A binder for this site on a bacterial tRNA-specific adenosine deaminase has to satisfy a chemically mixed surface. Aromatic and aliphatic side chains, which favor burial, sit among charged and polar groups that need new partners when water is displaced.

Target sequence: MPLTDRSSTKRRNPRLEREFPRRRPRGSSVTRSERFFITHCINLAGAAPGEVPVGAIVVHEDRIVAEATNAVEAGRDATAHAEILAIRAASRTLGRKWLEDCTLYVTLEPCAMCAGAIYLARLGRVVFGAWEPKFGAFGSRLDLRDARGLNHQVEVRGGVMADECGAQLRAFFADKR

The starting design was a helical minibinder of 67 residues: QSFSERVEQMSDSDEKEVQKMFKKLRKELRKAVKKGDKEAMKRIKRRMRALFLYYFLGPDAAEKAQQ

This is the structural model for those sequences.
């Protein structure tokens, strides 16, 4: 059995590509609104020293109802990702648990935990910046949309201002060396 | 007029200029963070929020938010 069929995570594996295809946006253009909401997330993330720079907002009826950045180190809480904090804040602001008419914008592809939270909150749409090849759960490492038994569908758009989002992350990790 | 309607009416040239302004401010913010200069961080964050509000909510809303 060739090593590349099962063990290679850095080379293209045809079997993995068939079962876990990468999901990148194709077709229709990214809107200016999406770029500006992601821009706001990038700006938020740059202000959080010591944290992996991930910023998130929740938008309802074209208004920002929640903003958050990673607080894993500050809170000593491995689950305090920007997405989780933004979802919780949006629910408090709107006074409800389900966010079907809301869009989450975030600078980095959500991990499996955050993708699960997105489904539990029934967010209508998620827009993210940089792809996360190690932990991304909307197409990179896995795609939670493929899970059985999901009664809610989430519209997902990735790669919005991916270069700027990625550059912010790379700069952070370069400084930690 | 909604935020999305206002922003979608911008020219590509205007958007490019605004994104350049944000990129410059993010660079300044990163320098301030590396230096631990908390006053510069506050000032730059305020400028970024004001710029965001000015272009997305209109000048009156941005002025009110700065008060």
């Amino acid at each position: 059995m060739p090593l590349t069929d099962r063990s290679s995570t850095k080379r293209r594996n045809p079997r993995l590509e068939r079962e876990f295809p990468r999901r990148r946006p194709r077709g229709s253009s990214v809107t200016r609104s999406e770029r500006f909401f992601i821009t706001h997330c990038i700006n938020l993330a740059g202000a959080a020293p010591g944290e992996v720079p991930v910023g998130a907002i929740v938008v309802h009826e074209d208004r920002i109802v929640a903003e958050a950045t990673n607080a894993v180190e500050a809170g000593r809480d491995a689950t305090a990702h920007a997405e989780i904090l933004a979802i919780r804040a949006a629910s408090r602001t709107l006074g409800r648990k389900w966010l079907e008419d809301c869009t989450l914008y975030v600078t980095l592809e959500p991990c499996a935990m955050c993708a699960g939270a997105i489904y539990l909150a029934r967010l209508g749409r998620v827009v993210f910046g940089a792809w996360e090849p190690k932990f991304g759960a909307f197409g990179s490492r896995l795609d939670l949309r493929d899970a059985r038994g999901l009664n809610h569908q989430v519209e997902v758009r990735g790669g919005v201002m991916a270069d700027e989002c990625g550059a912010q992350l790379r700069a952070f990790f370069a400084d930690k060396r | 007029q909604s935020f999305s309607e206002r922003v979608e009416q911008m020219s590509d040239s205007d958007e490019k200029e605004v994104q350049k302004m944000f990129k410059k401010l993010r660079k300044e913010l990163r320098k301030a963070v590396k230096k631990g200069d908390k006053e510069a961080m506050k000032r730059i964050k305020r400028r970024m929020r004001a710029l965001f509000l000015y272009y997305f909510l209109g000048p009156d809303a941005a002025e009110k938010a700065q008060q």

All structures and binding effects described here were computed, and none was measured. Each variant was built from the best design so far and compared with it; substitutions and numbered headings refer to the binder.

## Variant 1: position 49

The first variant had lysine in place of Arg49, a third-helix residue that formed a salt bridge with target Glu67. Computed binding stayed about level, and the starting design was kept. Lysine retained the charge but found no steady partner, suggesting that this bridge contributed little.

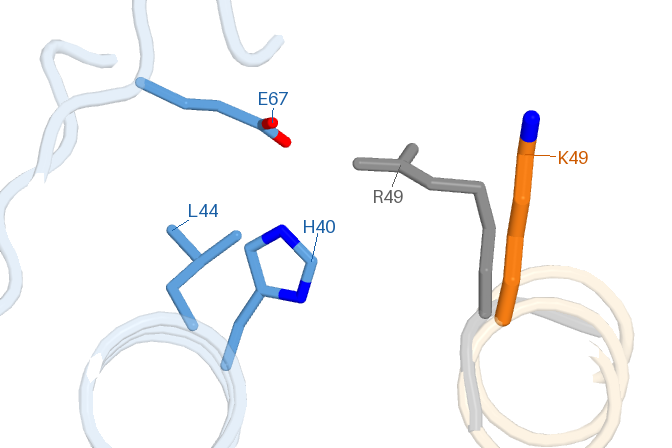
Lysine (orange) in place of Arg49 (gray), with target His40, Leu44 and Glu67 (blue). Here and below, any dashes link polar atoms that lie close in one sampled model; the text goes by what most predictions agree on, which may be fewer bonds.

## Variant 2: position 4

Valine went in place of Ser4, which hydrogen-bonded from the first helix to target Ser33 and Asp62. Predicted binding hardly moved, so serine stayed. Valine lay against those residues and target Phe37, perhaps making up in packing what it lost in hydrogen bonds.

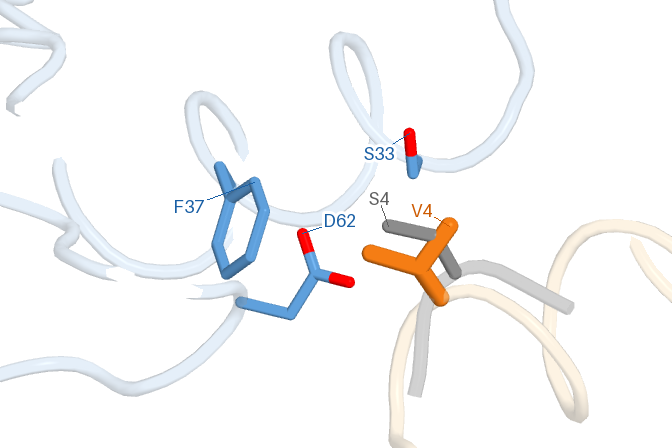
Valine in place of Ser4, with target Ser33, Phe37 and Asp62.

## Variant 3: positions 3 and 8

This variant put isoleucine in place of Phe3 and phenylalanine in place of Glu8, both in the first helix. Phe3 had rested against target Phe36, Phe37 and Asp62, while Glu8 hydrogen-bonded to target Arg32 and Ser33.

Computed binding went down sharply, and both were discarded. The binder shifted, Ile3 missed target Phe36, and Phe8 only grazed target Arg32. An aromatic ring cannot replace a carboxylate's hydrogen bonds, a plausible cause, although the substitutions were not separated.

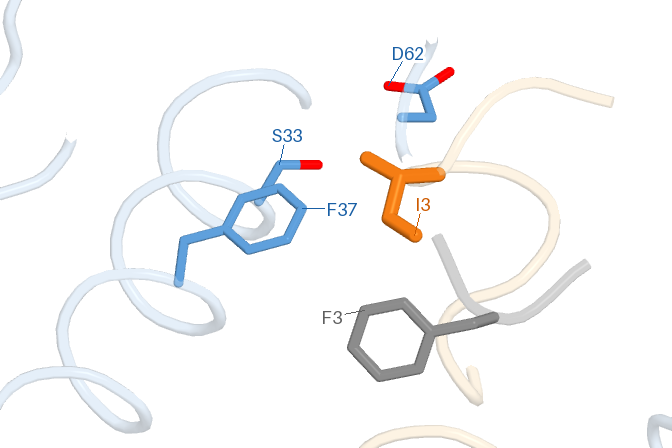
Isoleucine in place of Phe3, with target Ser33, Phe37 and Asp62 and the old binder overlaid on the new pose.

## Variant 4: positions 2 and 49

Next came glutamate in place of Ser2, a loop residue that brushed target Asp62, and isoleucine in place of Arg49, the partner of target Glu67. The variant was predicted to bind more weakly and was dropped.

Glu2 made only slight contact, and Ile49 had no steady partner. Lysine had lost the same salt bridge without penalty, so repulsion between Glu2 and target Asp62, or the loss of positive charge at 49, may better explain the decline.

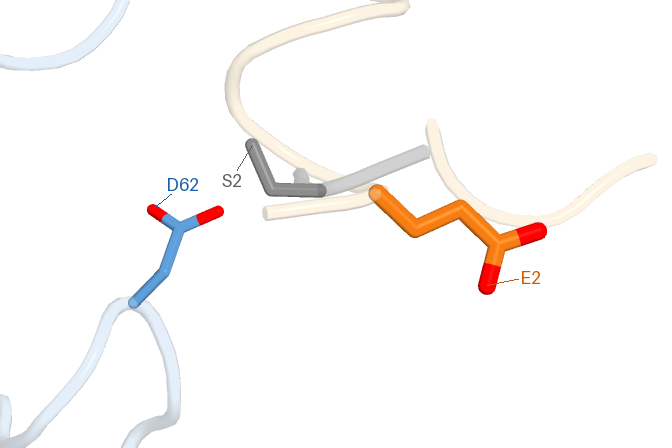
Glutamate in place of Ser2, beside target Asp62.

## Variant 5: positions 10 and 22

Glutamine in place of Met10 was paired with leucine in place of Phe22. From a loop, Met10 had touched target Arg32 and Phe36; from the second helix, Phe22 had covered target Thr39 and Asn43.

Computed binding fell steeply, and neither was kept. Gln10 held on to target Arg32 but left Phe36, as did binder Glu15 and Val18, and the smaller Leu22 scarcely reached its partners. Thinner nonpolar packing at either position could be responsible.

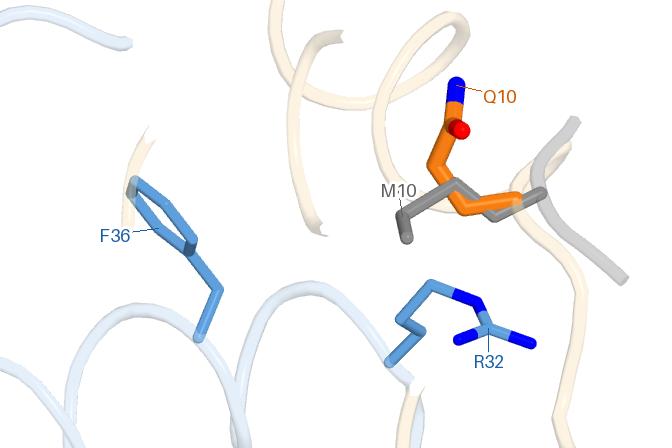
Glutamine in place of Met10, with target Arg32 and Phe36.

## Variant 6: positions 3 and 7

The first helix received proline in place of Phe3 and leucine in place of Val7. Phe3 had contacted target Phe36, Phe37 and Asp62, and Val7 target Arg32 and Phe36. Predicted to bind more tightly, this became the best design so far.

Pro3 touched only target Asp62, while Leu7 lay against target Ser33 and Phe36. The backbone of binder Ser4 gained a hydrogen bond to target Ser33, and binder Phe52 reached target Phe36. Proline suits the start of a helix and leucine reaches farther than valine, so either may have improved the seating.

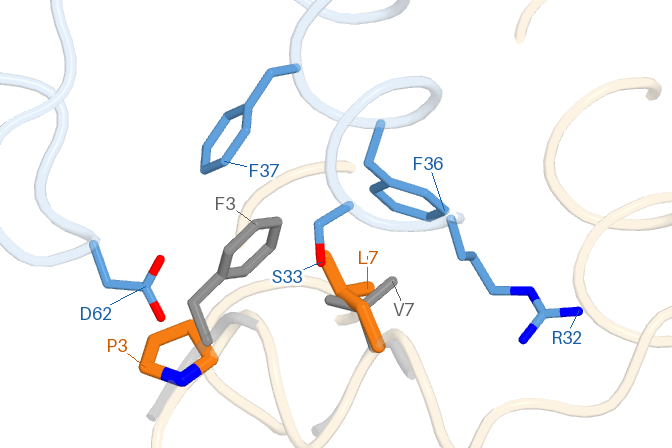
Proline in place of Phe3 and leucine in place of Val7, with target Arg32, Ser33, Phe36, Phe37 and Asp62.

## Variant 7: positions 26 and 56

Here proline stood in place of Arg26, and tyrosine in place of Phe56. Arg26, in the second helix, had touched target Ile42 and hydrogen-bonded to Asn43; Phe56, in the third, had leaned on target Phe37.

Computed binding went down by a wide margin, and the pair was rejected. Tyr56 added hydrogen bonds to the target backbone, but Pro26 hardly reached target Asn43, and contacts with target Arg32 and Ser33 thinned. Proline in mid-helix disrupts backbone hydrogen bonding, making it the likelier cause.

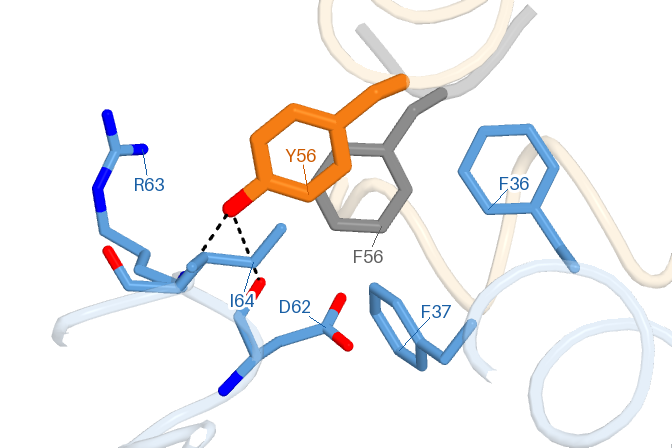
Tyrosine in place of Phe56, with target Phe36, Phe37, Asp62, Arg63 and Ile64.

## Variant 8: position 56

Tyrosine in place of Phe56, the neighbor of target Phe37, was then tried alone. Computed binding went up, and the substitution was carried forward alongside Pro3 and Leu7.

The ring packed against target Phe37 and Ile64, and the residue hydrogen-bonded to the backbone of target Asp62 and Ile64. Tyrosine probably suited this spot because its hydroxyl could satisfy exposed backbone groups without sacrificing aromatic contact. The result also pointed to Pro26 as the previous variant's problem.

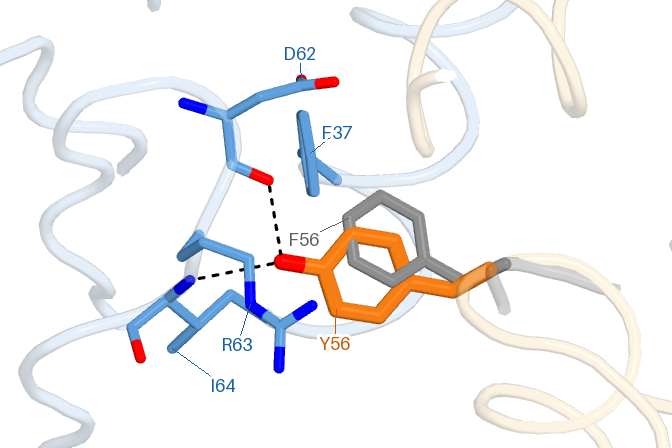
Tyrosine in place of Phe56, with target Phe37, Asp62, Arg63 and Ile64.

## Variant 9: positions 10 and 45

This variant carried leucine in place of Met10, which touched target Arg32 and Phe36, and proline in place of Lys45, which met target Ala47 from the third helix. Predicted binding was essentially unchanged, and neither was adopted. Both new residues kept the old contacts. Position 45 lies early in its helix, which may have made proline easier to accommodate.

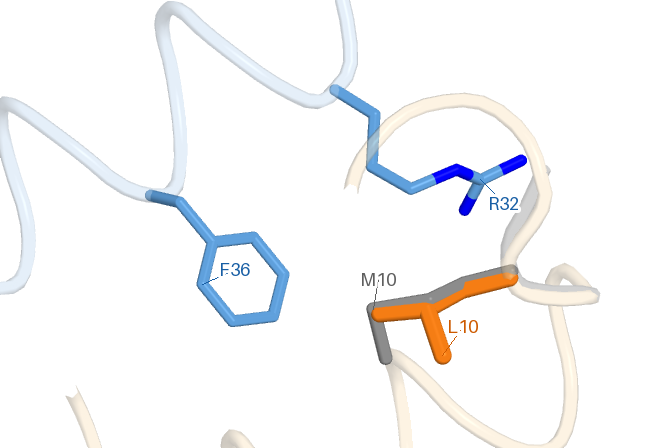
Leucine in place of Met10, with target Arg32 and Phe36.

## Variant 10: positions 8 and 49

Leucine in place of Glu8 accompanied isoleucine in place of Arg49. Glu8 had hydrogen-bonded to target Thr31, Arg32 and Ser33, and Arg49 had paired with target Glu67.

The variant was predicted to bind far more weakly and was set aside. Leu8 made only glancing contact with target Arg32, and Ile49 again lacked a steady partner. Losing the glutamate's hydrogen bonds probably mattered, though isoleucine may have shared the blame.

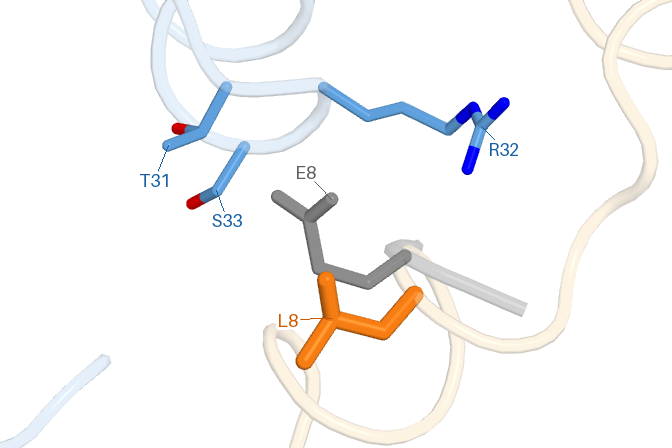
Leucine in place of Glu8, with target Thr31, Arg32 and Ser33.

## Variant 11: positions 10 and 66

Leucine in place of Met10, beside target Arg32 and Phe36, was combined with leucine in place of Gln66, a fourth-helix residue without steady target contact. Computed binding held roughly steady, so neither was retained. Leu10 kept its backbone hydrogen bond to target Arg32 and its packing on Phe36, apparently enough, while Leu66 stayed out of the interface.

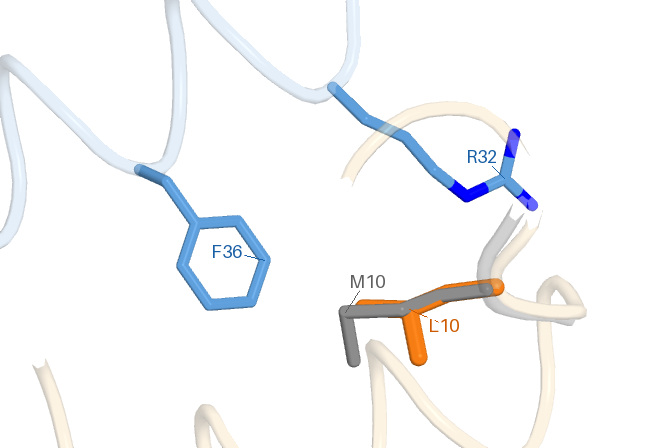
Leucine in place of Met10, beside target Arg32 and Phe36.

## Variant 12: position 4

Valine in place of Ser4 was tried on the updated design, where serine hydrogen-bonded to target Ser33 and Asp62. The prediction showed no clear difference, and serine remained. Valine again packed on target Ser33, Phe37 and Asp62, seemingly an even trade.

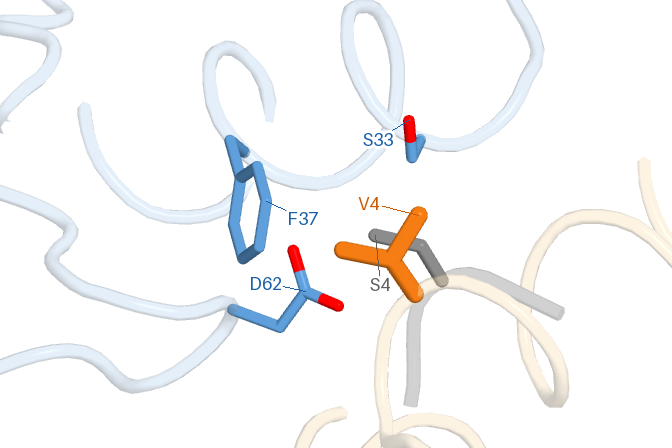
Valine in place of Ser4, near target Ser33, Phe37 and Asp62.

## Variant 13: positions 2 and 65

Threonine went in place of Ser2, by now hydrogen-bonded to target Asp62, and phenylalanine in place of Ala65, which had no steady target contact. With computed binding much the same, both were left behind. Threonine preserved the hydroxyl and its bond, and Phe65 found no lasting partner, which probably explained the small effect.

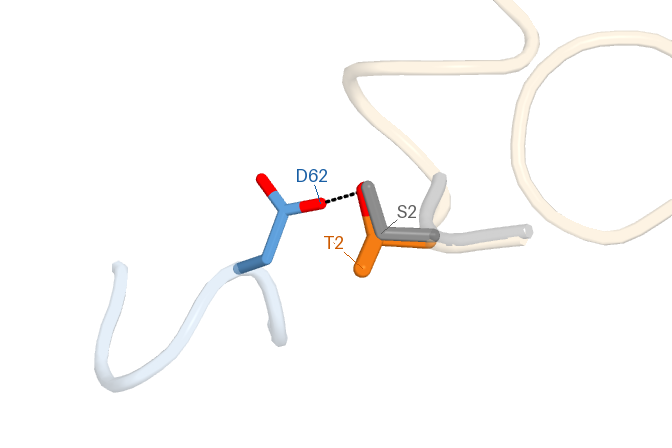
Threonine in place of Ser2, beside target Asp62.

## Variant 14: positions 8 and 52

Leucine in place of Glu8 was joined by tryptophan in place of Phe52. Glu8 had bonded to target Thr31, Arg32 and Ser33; Phe52, in the third helix, had nestled against target Phe36, Phe37, His40 and Ile64.

Computed binding went down, and the pair was not kept. Trp52 retained its neighbors and hydrogen-bonded to the backbone of target Phe36. Leu8, however, touched only target Ser29, and binder Tyr56 lost its bond to target Ile64. Removing Glu8 again looked costly, leaving tryptophan's own effect unresolved.

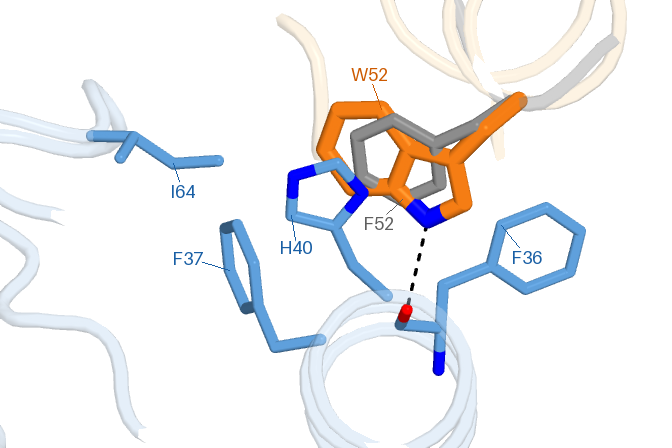
Tryptophan in place of Phe52, with target Phe36, Phe37, His40 and Ile64 and the old binder overlaid on the new pose.

## Variant 15: position 10

Leucine in place of Met10, which contacted target Arg32 and Phe36, was tested by itself. Predicted binding neither rose nor fell appreciably, and methionine stayed. Leucine reproduced its contacts, suggesting that either nonpolar side chain could serve.

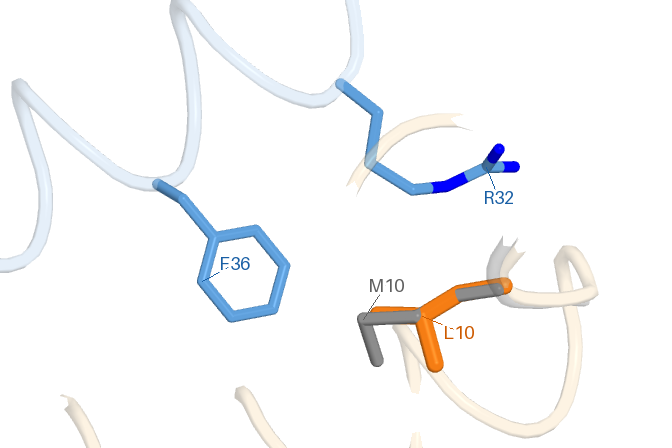
Leucine in place of Met10, with target Arg32 and Phe36.

## What the predictions favor

The best design overall was variant 8, carrying Pro3, Leu7 and Tyr56. It had a confidently modelled interface and was predicted to bind far more tightly than the start.

Final sequence: QSPSERLEQMSDSDEKEVQKMFKKLRKELRKAVKKGDKEAMKRIKRRMRALFLYYYLGPDAAEKAQQ

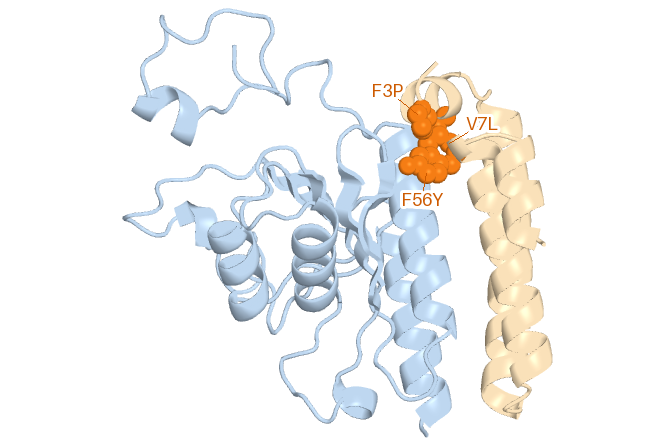
The final complex, with the target pale blue, the binder pale orange and the side chains that differ from the start as orange spheres.

The predictions favor nonpolar cover for target Phe36 and Phe37, supplied by binder Leu7, Met10 or Leu10, Val18 and Phe52. The clearest single gain came from tyrosine at binder position 56, which joined ring packing to hydrogen bonds with the target backbone. Pro3 and Leu7 were supported only as a pair.

The polar patch at target Thr31, Arg32 and Ser33 appears to want binder Glu8, with binder Asp12 and Glu15 supplying salt bridges to that arginine. Near target Asn43, the predictions favor keeping binder Phe22 and Arg26. Binder position 4 accepted serine or valine, and position 49 arginine or lysine.

On the evidence of paired substitutions, the predictions argue against binder designs with a nonpolar residue at 8, proline at 26, glutamate at 2, isoleucine at 49, or glutamine at 10 together with leucine at 22.